Fitting a helical minibinder to a Haladaptatus thioredoxin family protein

The chemical problem at this site was how to cover exposed hydrophobic side chains, including a tryptophan, while accommodating the charged groups and loop backbone beside them. Burying greasy surface is generally favorable, but a polar group that loses its water needs a new partner. The target was a thioredoxin family protein from an unclassified Haladaptatus, possibly one domain of it, and the binder was a 94-residue miniprotein. All structures and binding outcomes here were computational estimates, and none was measured.

Target sequence: MTVTLKDFYADWCGPCKTQDPILDELEEDWGDVSFEKVNVDEEQDIANEYQVRSLPTLIIENDDGVVERFVGVTQREDIEAALEKASA

Starting binder: NNYYSFEGFSLEELDRAIELLERFIDEVDRNGEASDVVQDSLQNIAFQLSIDAEGPARDLAERAIDYWRRGGDISEMREVLRDARELRREAVNQ

A model of the two together, with the target as the first chain:
Amino acid sequence: MTVTLKDFYADWCGPCKTQDPILDELEEDWGDVSFEKVNVDEEQDIANEYQVRSLPTLIIENDDGVVERFVGVTQREDIEAALEKASA
Amino acid sequence: NNYYSFEGFSLEELDRAIELLERFIDEVDRNGEASDVVQDSLQNIAFQLSIDAEGPARDLAERAIDYWRRGGDISEMREVLRDARELRREAVNQ
């Protein structure tokens, strides 16, 4: 099962800066998960495809589709639970 | 309550955006900067409208976001507020 975490962000988004270190630490511990950053100013079509309407938004998906969606700054524990669900 | 949907947004969303623009400008005028809460809230509704809205509402949302993209002049945000109020008046008449 290929697991991806998509981080939808913009350079002007203050709360996105708060999310960044949380994701950086997770990436160190979750080496089998693909962490993708999606800049909504550069990839608005992708933001629309995933119906992203607020920043930051995290989407965790696997080969079967979207497993979890988080809107707003999300703490490590909630993200890890979703990554475990997506890896199972 | 949902209001009429107009060009990809509700009148409630437009009213909320106008309220946040007013608070943002007032805080910048009085304090030199807006609080994080007001700024983040305005950024979020502007982003939502930049995706969902069409026509003038989308243009206004993009102009508001440009304030942060380019370190804009507060006079540009006053113009956004003026035009948002005009759009609100026009939406009621439809």

Most of the site lay in target loops: W12 and C13, V40 and D41, and the stretch V52, R53, S54 and L55. The target's helical G14, P15, A47 and N48 completed it. The binder approached with its second and third helices. Each candidate was made from and compared with the best design so far, called the reference, which at first was the starting binder.

Candidate 1, D40V+F47E, was predicted to bind far worse. Both mutations fell in helix 2, where the binder's D40 had rested on target P15 and its F47 had packed against target W12, V40 and the stretch from V52 to L55. The variant had no reliable bound pose. Putting a carboxylate in place of a ring in such hydrophobic surroundings was a likely cause, although the valine could have contributed.

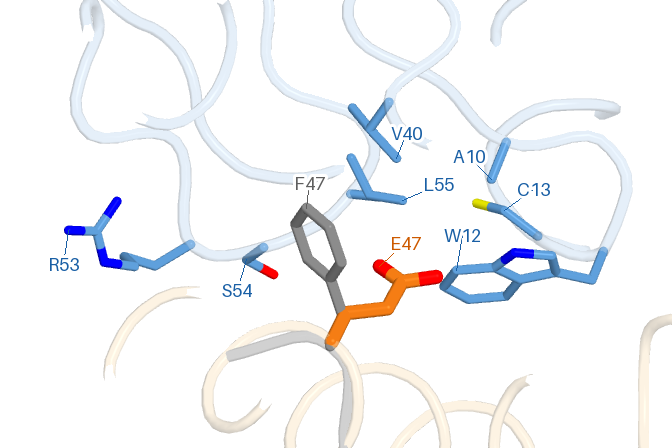
F47E overlaid on the reference pose near target W12, V40 and R53 to L55, with the old side chain gray, the new one orange and target residues blue. Here and below, any dashes link polar atoms that lie close in one sampled model; the discussion ignores those that don't recur across predictions.

Candidate 2 carried Q39R+N44Q, and predicted affinity increased. In helix 2, Q39 had made no consistent contact, and the arginine only grazed target G14. The binder's N44 had hydrogen bonded to target S54, and glutamine kept that bond while also packing against the serine. An extra methylene may have let the amide sit more comfortably against the loop, but neither mutation was tested alone. Both were carried into the new reference.

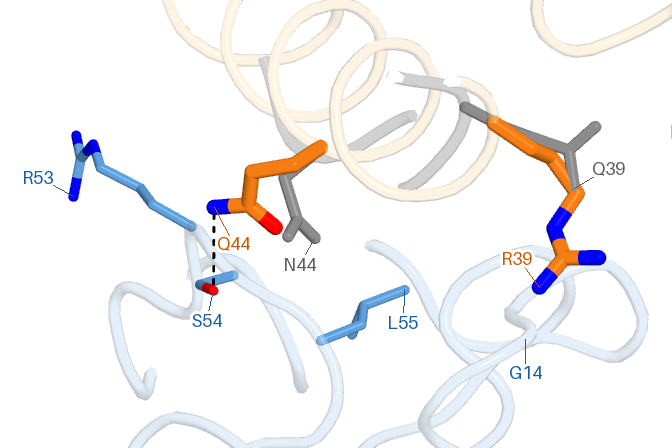
N44Q and Q39R with target G14, R53, S54 and L55.

Candidate 3, Q44N+R69Y, was strongly disfavored by the calculation. It shortened the binder's amide facing target S54 and removed the helix 3 arginine that had formed a salt bridge with target D41. The model could not place this variant with confidence. Since asparagine had been workable in the starting binder, suspicion fell more on the tyrosine, which could not supply a positive charge, though the two effects were not separated.

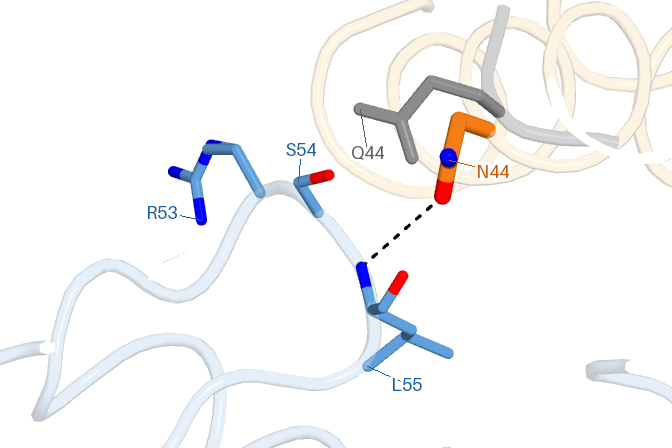
Q44N beside target R53, S54 and L55.

Candidate 4 had the single mutation I51V and was predicted to bind better. This helix 2 isoleucine had lightly touched target V52 and R53. Valine kept both touches and added a faint one with target N48. The smaller side chain may have let the helix settle more easily against the loop, although such slight contacts did not fully explain the gain. V51 joined the reference.

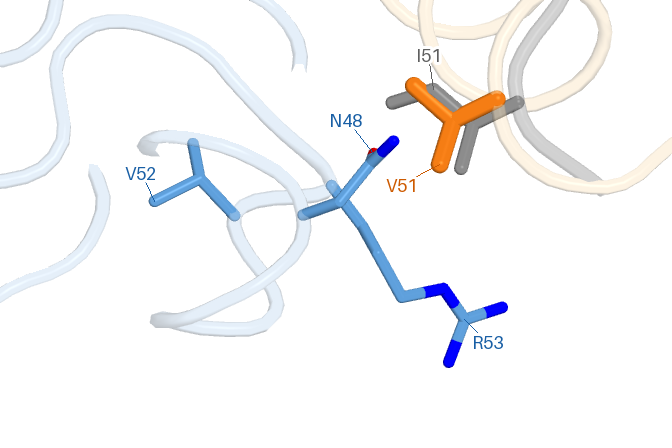
I51V next to target N48, V52 and R53.

With Q48E+I65V, candidate 5 was less likely to bind, by the model. Q48 in helix 2 had brushed target R53, and glutamate brushed R53 and S54 without forming a salt bridge. In helix 3, valine still packed on target W12, as isoleucine had. Elsewhere, the binder's F47 lost its packing on target V52, and its R69 lost its packing on W12. A poorly paired charge or a smaller side chain against the tryptophan could have loosened the fit, and the reference was kept.

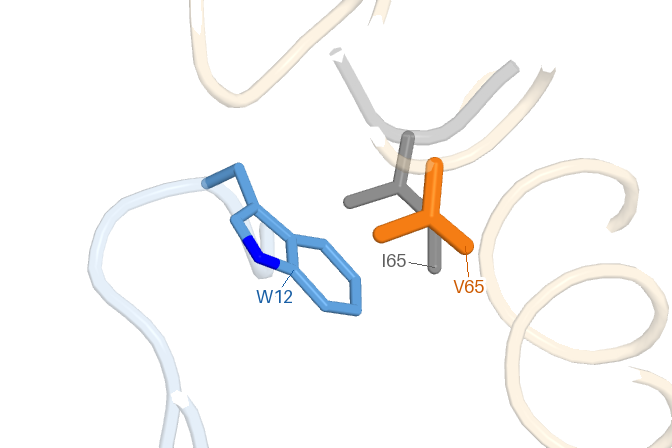
I65V against target W12.

Candidate 6, D40F+W68L, was expected to reduce affinity sharply. The binder's D40 had lain against target P15, while W68 in helix 3 had just reached target W12. No dependable complex emerged to show new contacts. Phenylalanine might have crowded the proline, or leucine might have left a gap at the edge of the tryptophan.

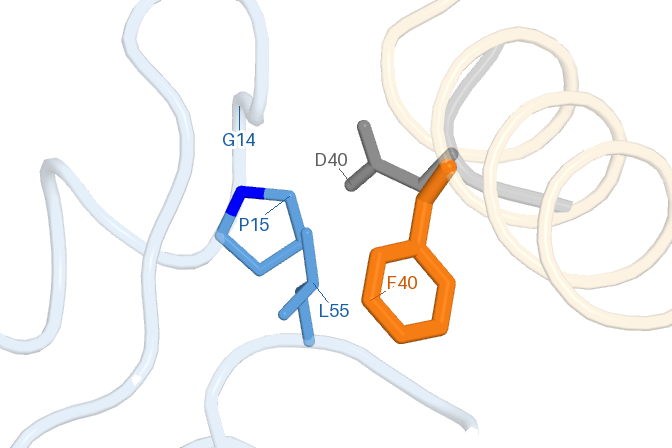
D40F overlaid on the reference pose beside target G14, P15 and L55.

Candidate 7 combined F47Y+I65L and was favored by the calculation. Tyrosine kept the phenylalanine's packing against target W12, V40 and V52 through L55, and leucine took over isoleucine's contact with W12. The gain came even though the binder's Q43 lost a hydrogen bond to the backbone of target G14 and its R69 lost packing on W12. Both substitutions preserved the general chemistry, so a subtler improvement in shape was plausible, but the contacts did not show which one mattered. The pair became part of the reference.

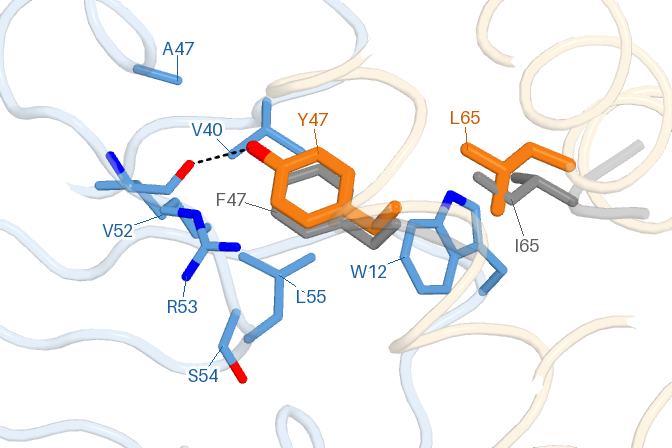
F47Y and I65L among target W12, V40, A47 and V52 to L55.

For candidate 8, Q48L, predicted affinity was essentially unchanged. The binder's glutamine had skimmed target R53 and S54, whereas leucine packed properly on R53. The methylenes of an arginine can support a hydrophobic neighbor, but this added contact brought no evident benefit, and Q48 stayed.

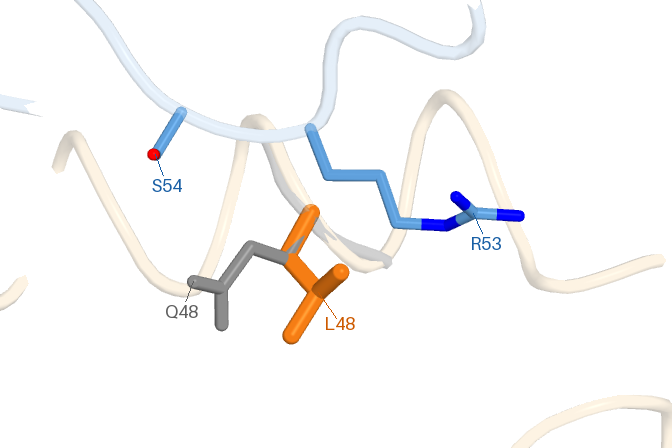
Q48L alongside target R53 and S54.

Candidate 9, S75D+E76D, was predicted to bind about as well as the reference. These helix 4 positions had no lasting contact with the target before or after mutation, which probably explained why the extra negative charge made little difference. Neither mutation was kept.

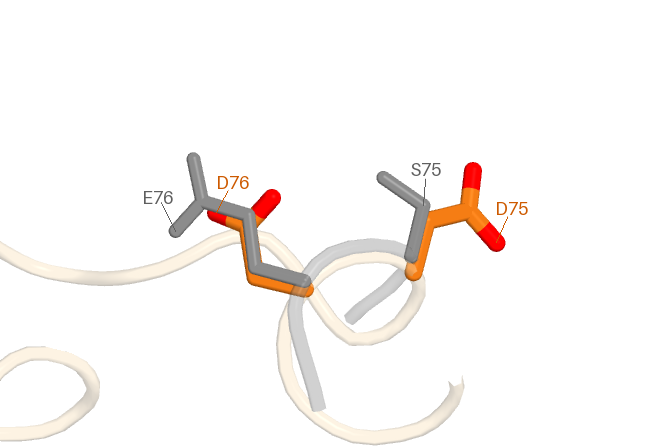
S75D and E76D, with no target residue near enough to draw.

Candidate 10 introduced V51Y+D52S, and predicted affinity fell steeply. In helix 2, tyrosine packed on target R53 but gave up valine's light touches with N48 and V52. The binder's D52 had both packed on R53 and formed a salt bridge with it, while serine made no steady contact. The binder's Q44 also lost a hydrogen bond to the backbone of target L55. Losing the charge pair was a reasonable explanation, though the bulky tyrosine might also have shifted the helix. The reference stood.

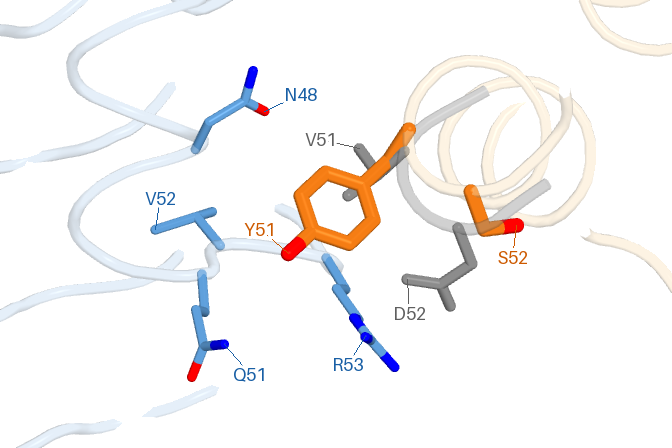
V51Y and D52S near target N48, Q51, V52 and R53.

Candidate 11, E12A, made no appreciable difference to predicted binding. This position in the binder's first helix did not engage the target as either glutamate or alanine, so there was apparently no interaction to gain or lose. The glutamate was retained.

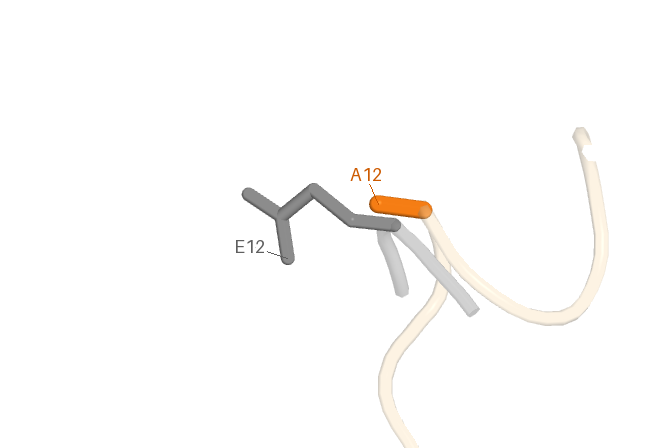
E12A, with no target residue within drawing range.

Candidate 12, Q43W+D52W, was much less likely to bind, by the model. In helix 2, Q43 had packed on target W12 and D52 had paired with target R53. With tryptophans at both positions, no convincing pose was found. The rings may have been too large for the available space, and the one at position 52 also removed the salt bridge.

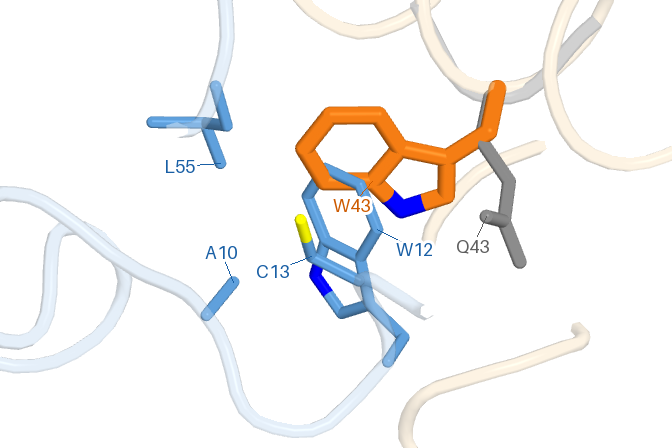
Q43W overlaid on the reference pose by target A10, W12, C13 and L55.

Candidate 13, Q48I, was predicted to bind worse. Isoleucine kept only a glancing contact with target R53 and dropped glutamine's touch on S54, while the binder's neighboring Y47 lost its packing on S54. Because leucine had been tolerated here, hydrophobicity alone was an unlikely cause. Isoleucine branches closer to the backbone, which may have disturbed the fit around the tyrosine. Q48 remained in the reference.

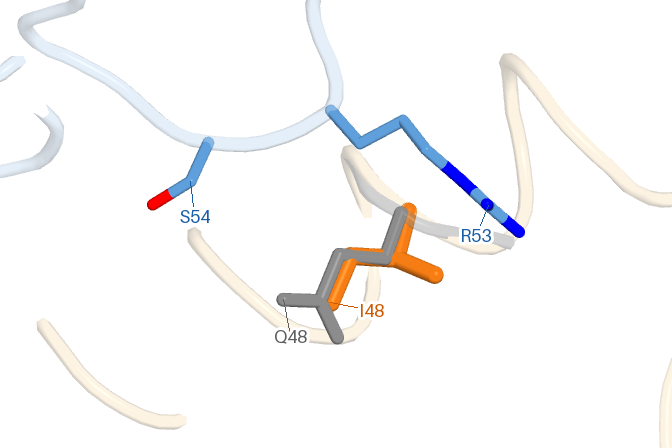
Q48I facing target R53 and S54.

The calculation heavily disfavored candidate 14, Y47E+D52E. It removed the binder's ring from the patch between target W12 and L55 and lengthened the acid paired with target R53, leaving no trustworthy pose. Glutamate at position 52 could in principle still have formed a salt bridge, so the charge at position 47 was the stronger suspect, as in candidate 1. Neither candidate isolated it.

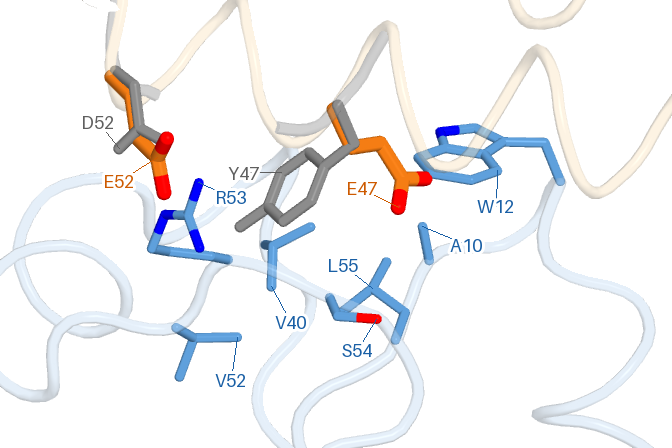
Y47E and D52E overlaid on the reference pose near target W12, V40 and V52 to L55.

Candidate 15, Q43A+Y47S, was expected to reduce affinity greatly. Both original binder residues had packed on target W12, and the tyrosine had also covered V40 and the V52 to L55 loop. The smaller replacements gave no well-defined complex. As neither was charged, the result suggested that lost packing surface could be enough to undo this interface.

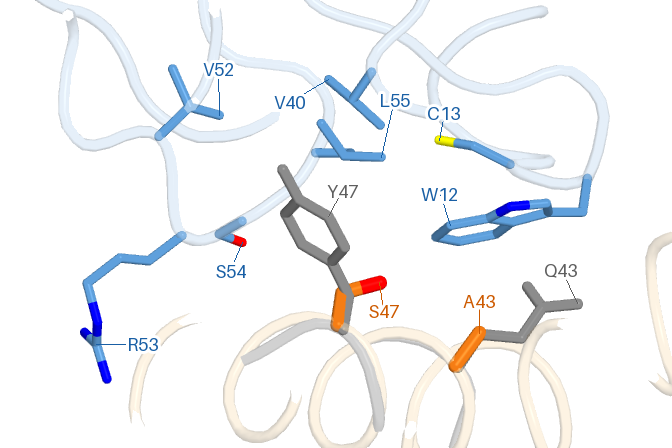
Y47S and Q43A overlaid on the reference pose with target W12, C13, V40 and V52 to L55.

Candidate 16, D40N+Q48L, left predicted affinity about where it was. The binder's asparagine packed on target P15 just as aspartate had, and leucine again traded glutamine's light touches for packing on target R53. Since Q48L alone had been neutral, the charge at binder position 40 appeared dispensable. Neither mutation was adopted.

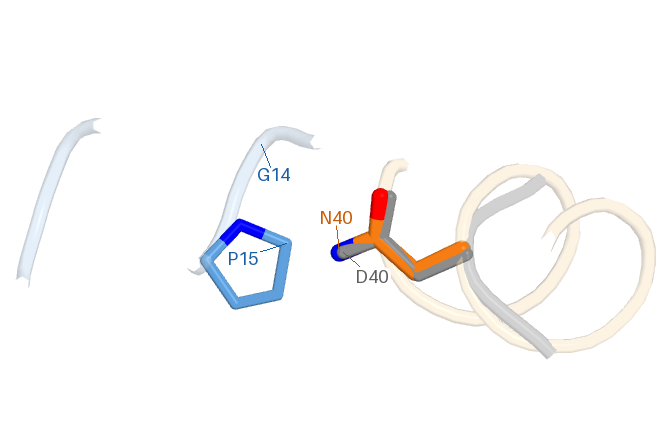
D40N beside target G14 and P15.

The best design overall was candidate 7, which carried Q39R+N44Q+F47Y+I51V+I65L relative to the start. It was predicted to bind far better than the starting binder, and its interface was modelled with confidence.

Final binder: NNYYSFEGFSLEELDRAIELLERFIDEVDRNGEASDVVRDSLQQIAYQLSVDAEGPARDLAERALDYWRRGGDISEMREVLRDARELRREAVNQ

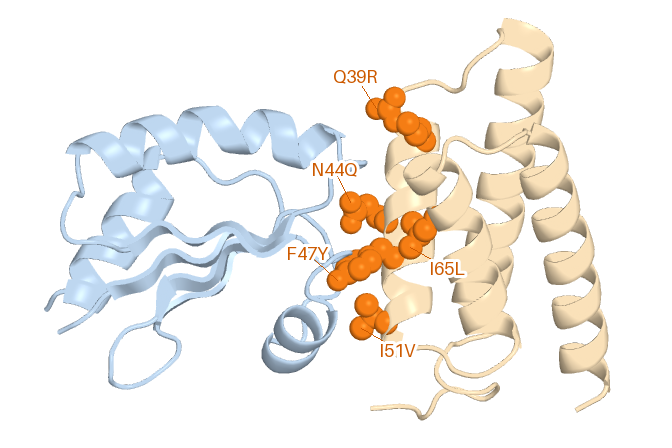
The final complex, with the target pale blue, the binder pale orange and side chains that differ from the start as orange spheres.

For this target, the predictions favored an aromatic ring at binder position 47, spanning target W12, V40 and V52 to L55. In the best design it was tyrosine, with the binder's Q43, L65 and W68 also packing on W12. Polar partners flanked this core: binder Q44 hydrogen bonded to target S54 and the L55 backbone, the acidic D52 paired with target R53, and the basic R69 paired with target D41. A compact valine was preferred over isoleucine at binder position 51, either aspartate or asparagine suited position 40 against target P15, and position 48 accepted glutamine or leucine.

The calculations argued against isoleucine at binder position 48. They also disfavored variants with an acidic or small residue at 47, a large ring at 40, 43 or 51, or a missing salt bridge partner at 52 or 69, although those warnings all came from paired mutations and were less certain for any one position. The changes tried away from the interface offered no predicted gain.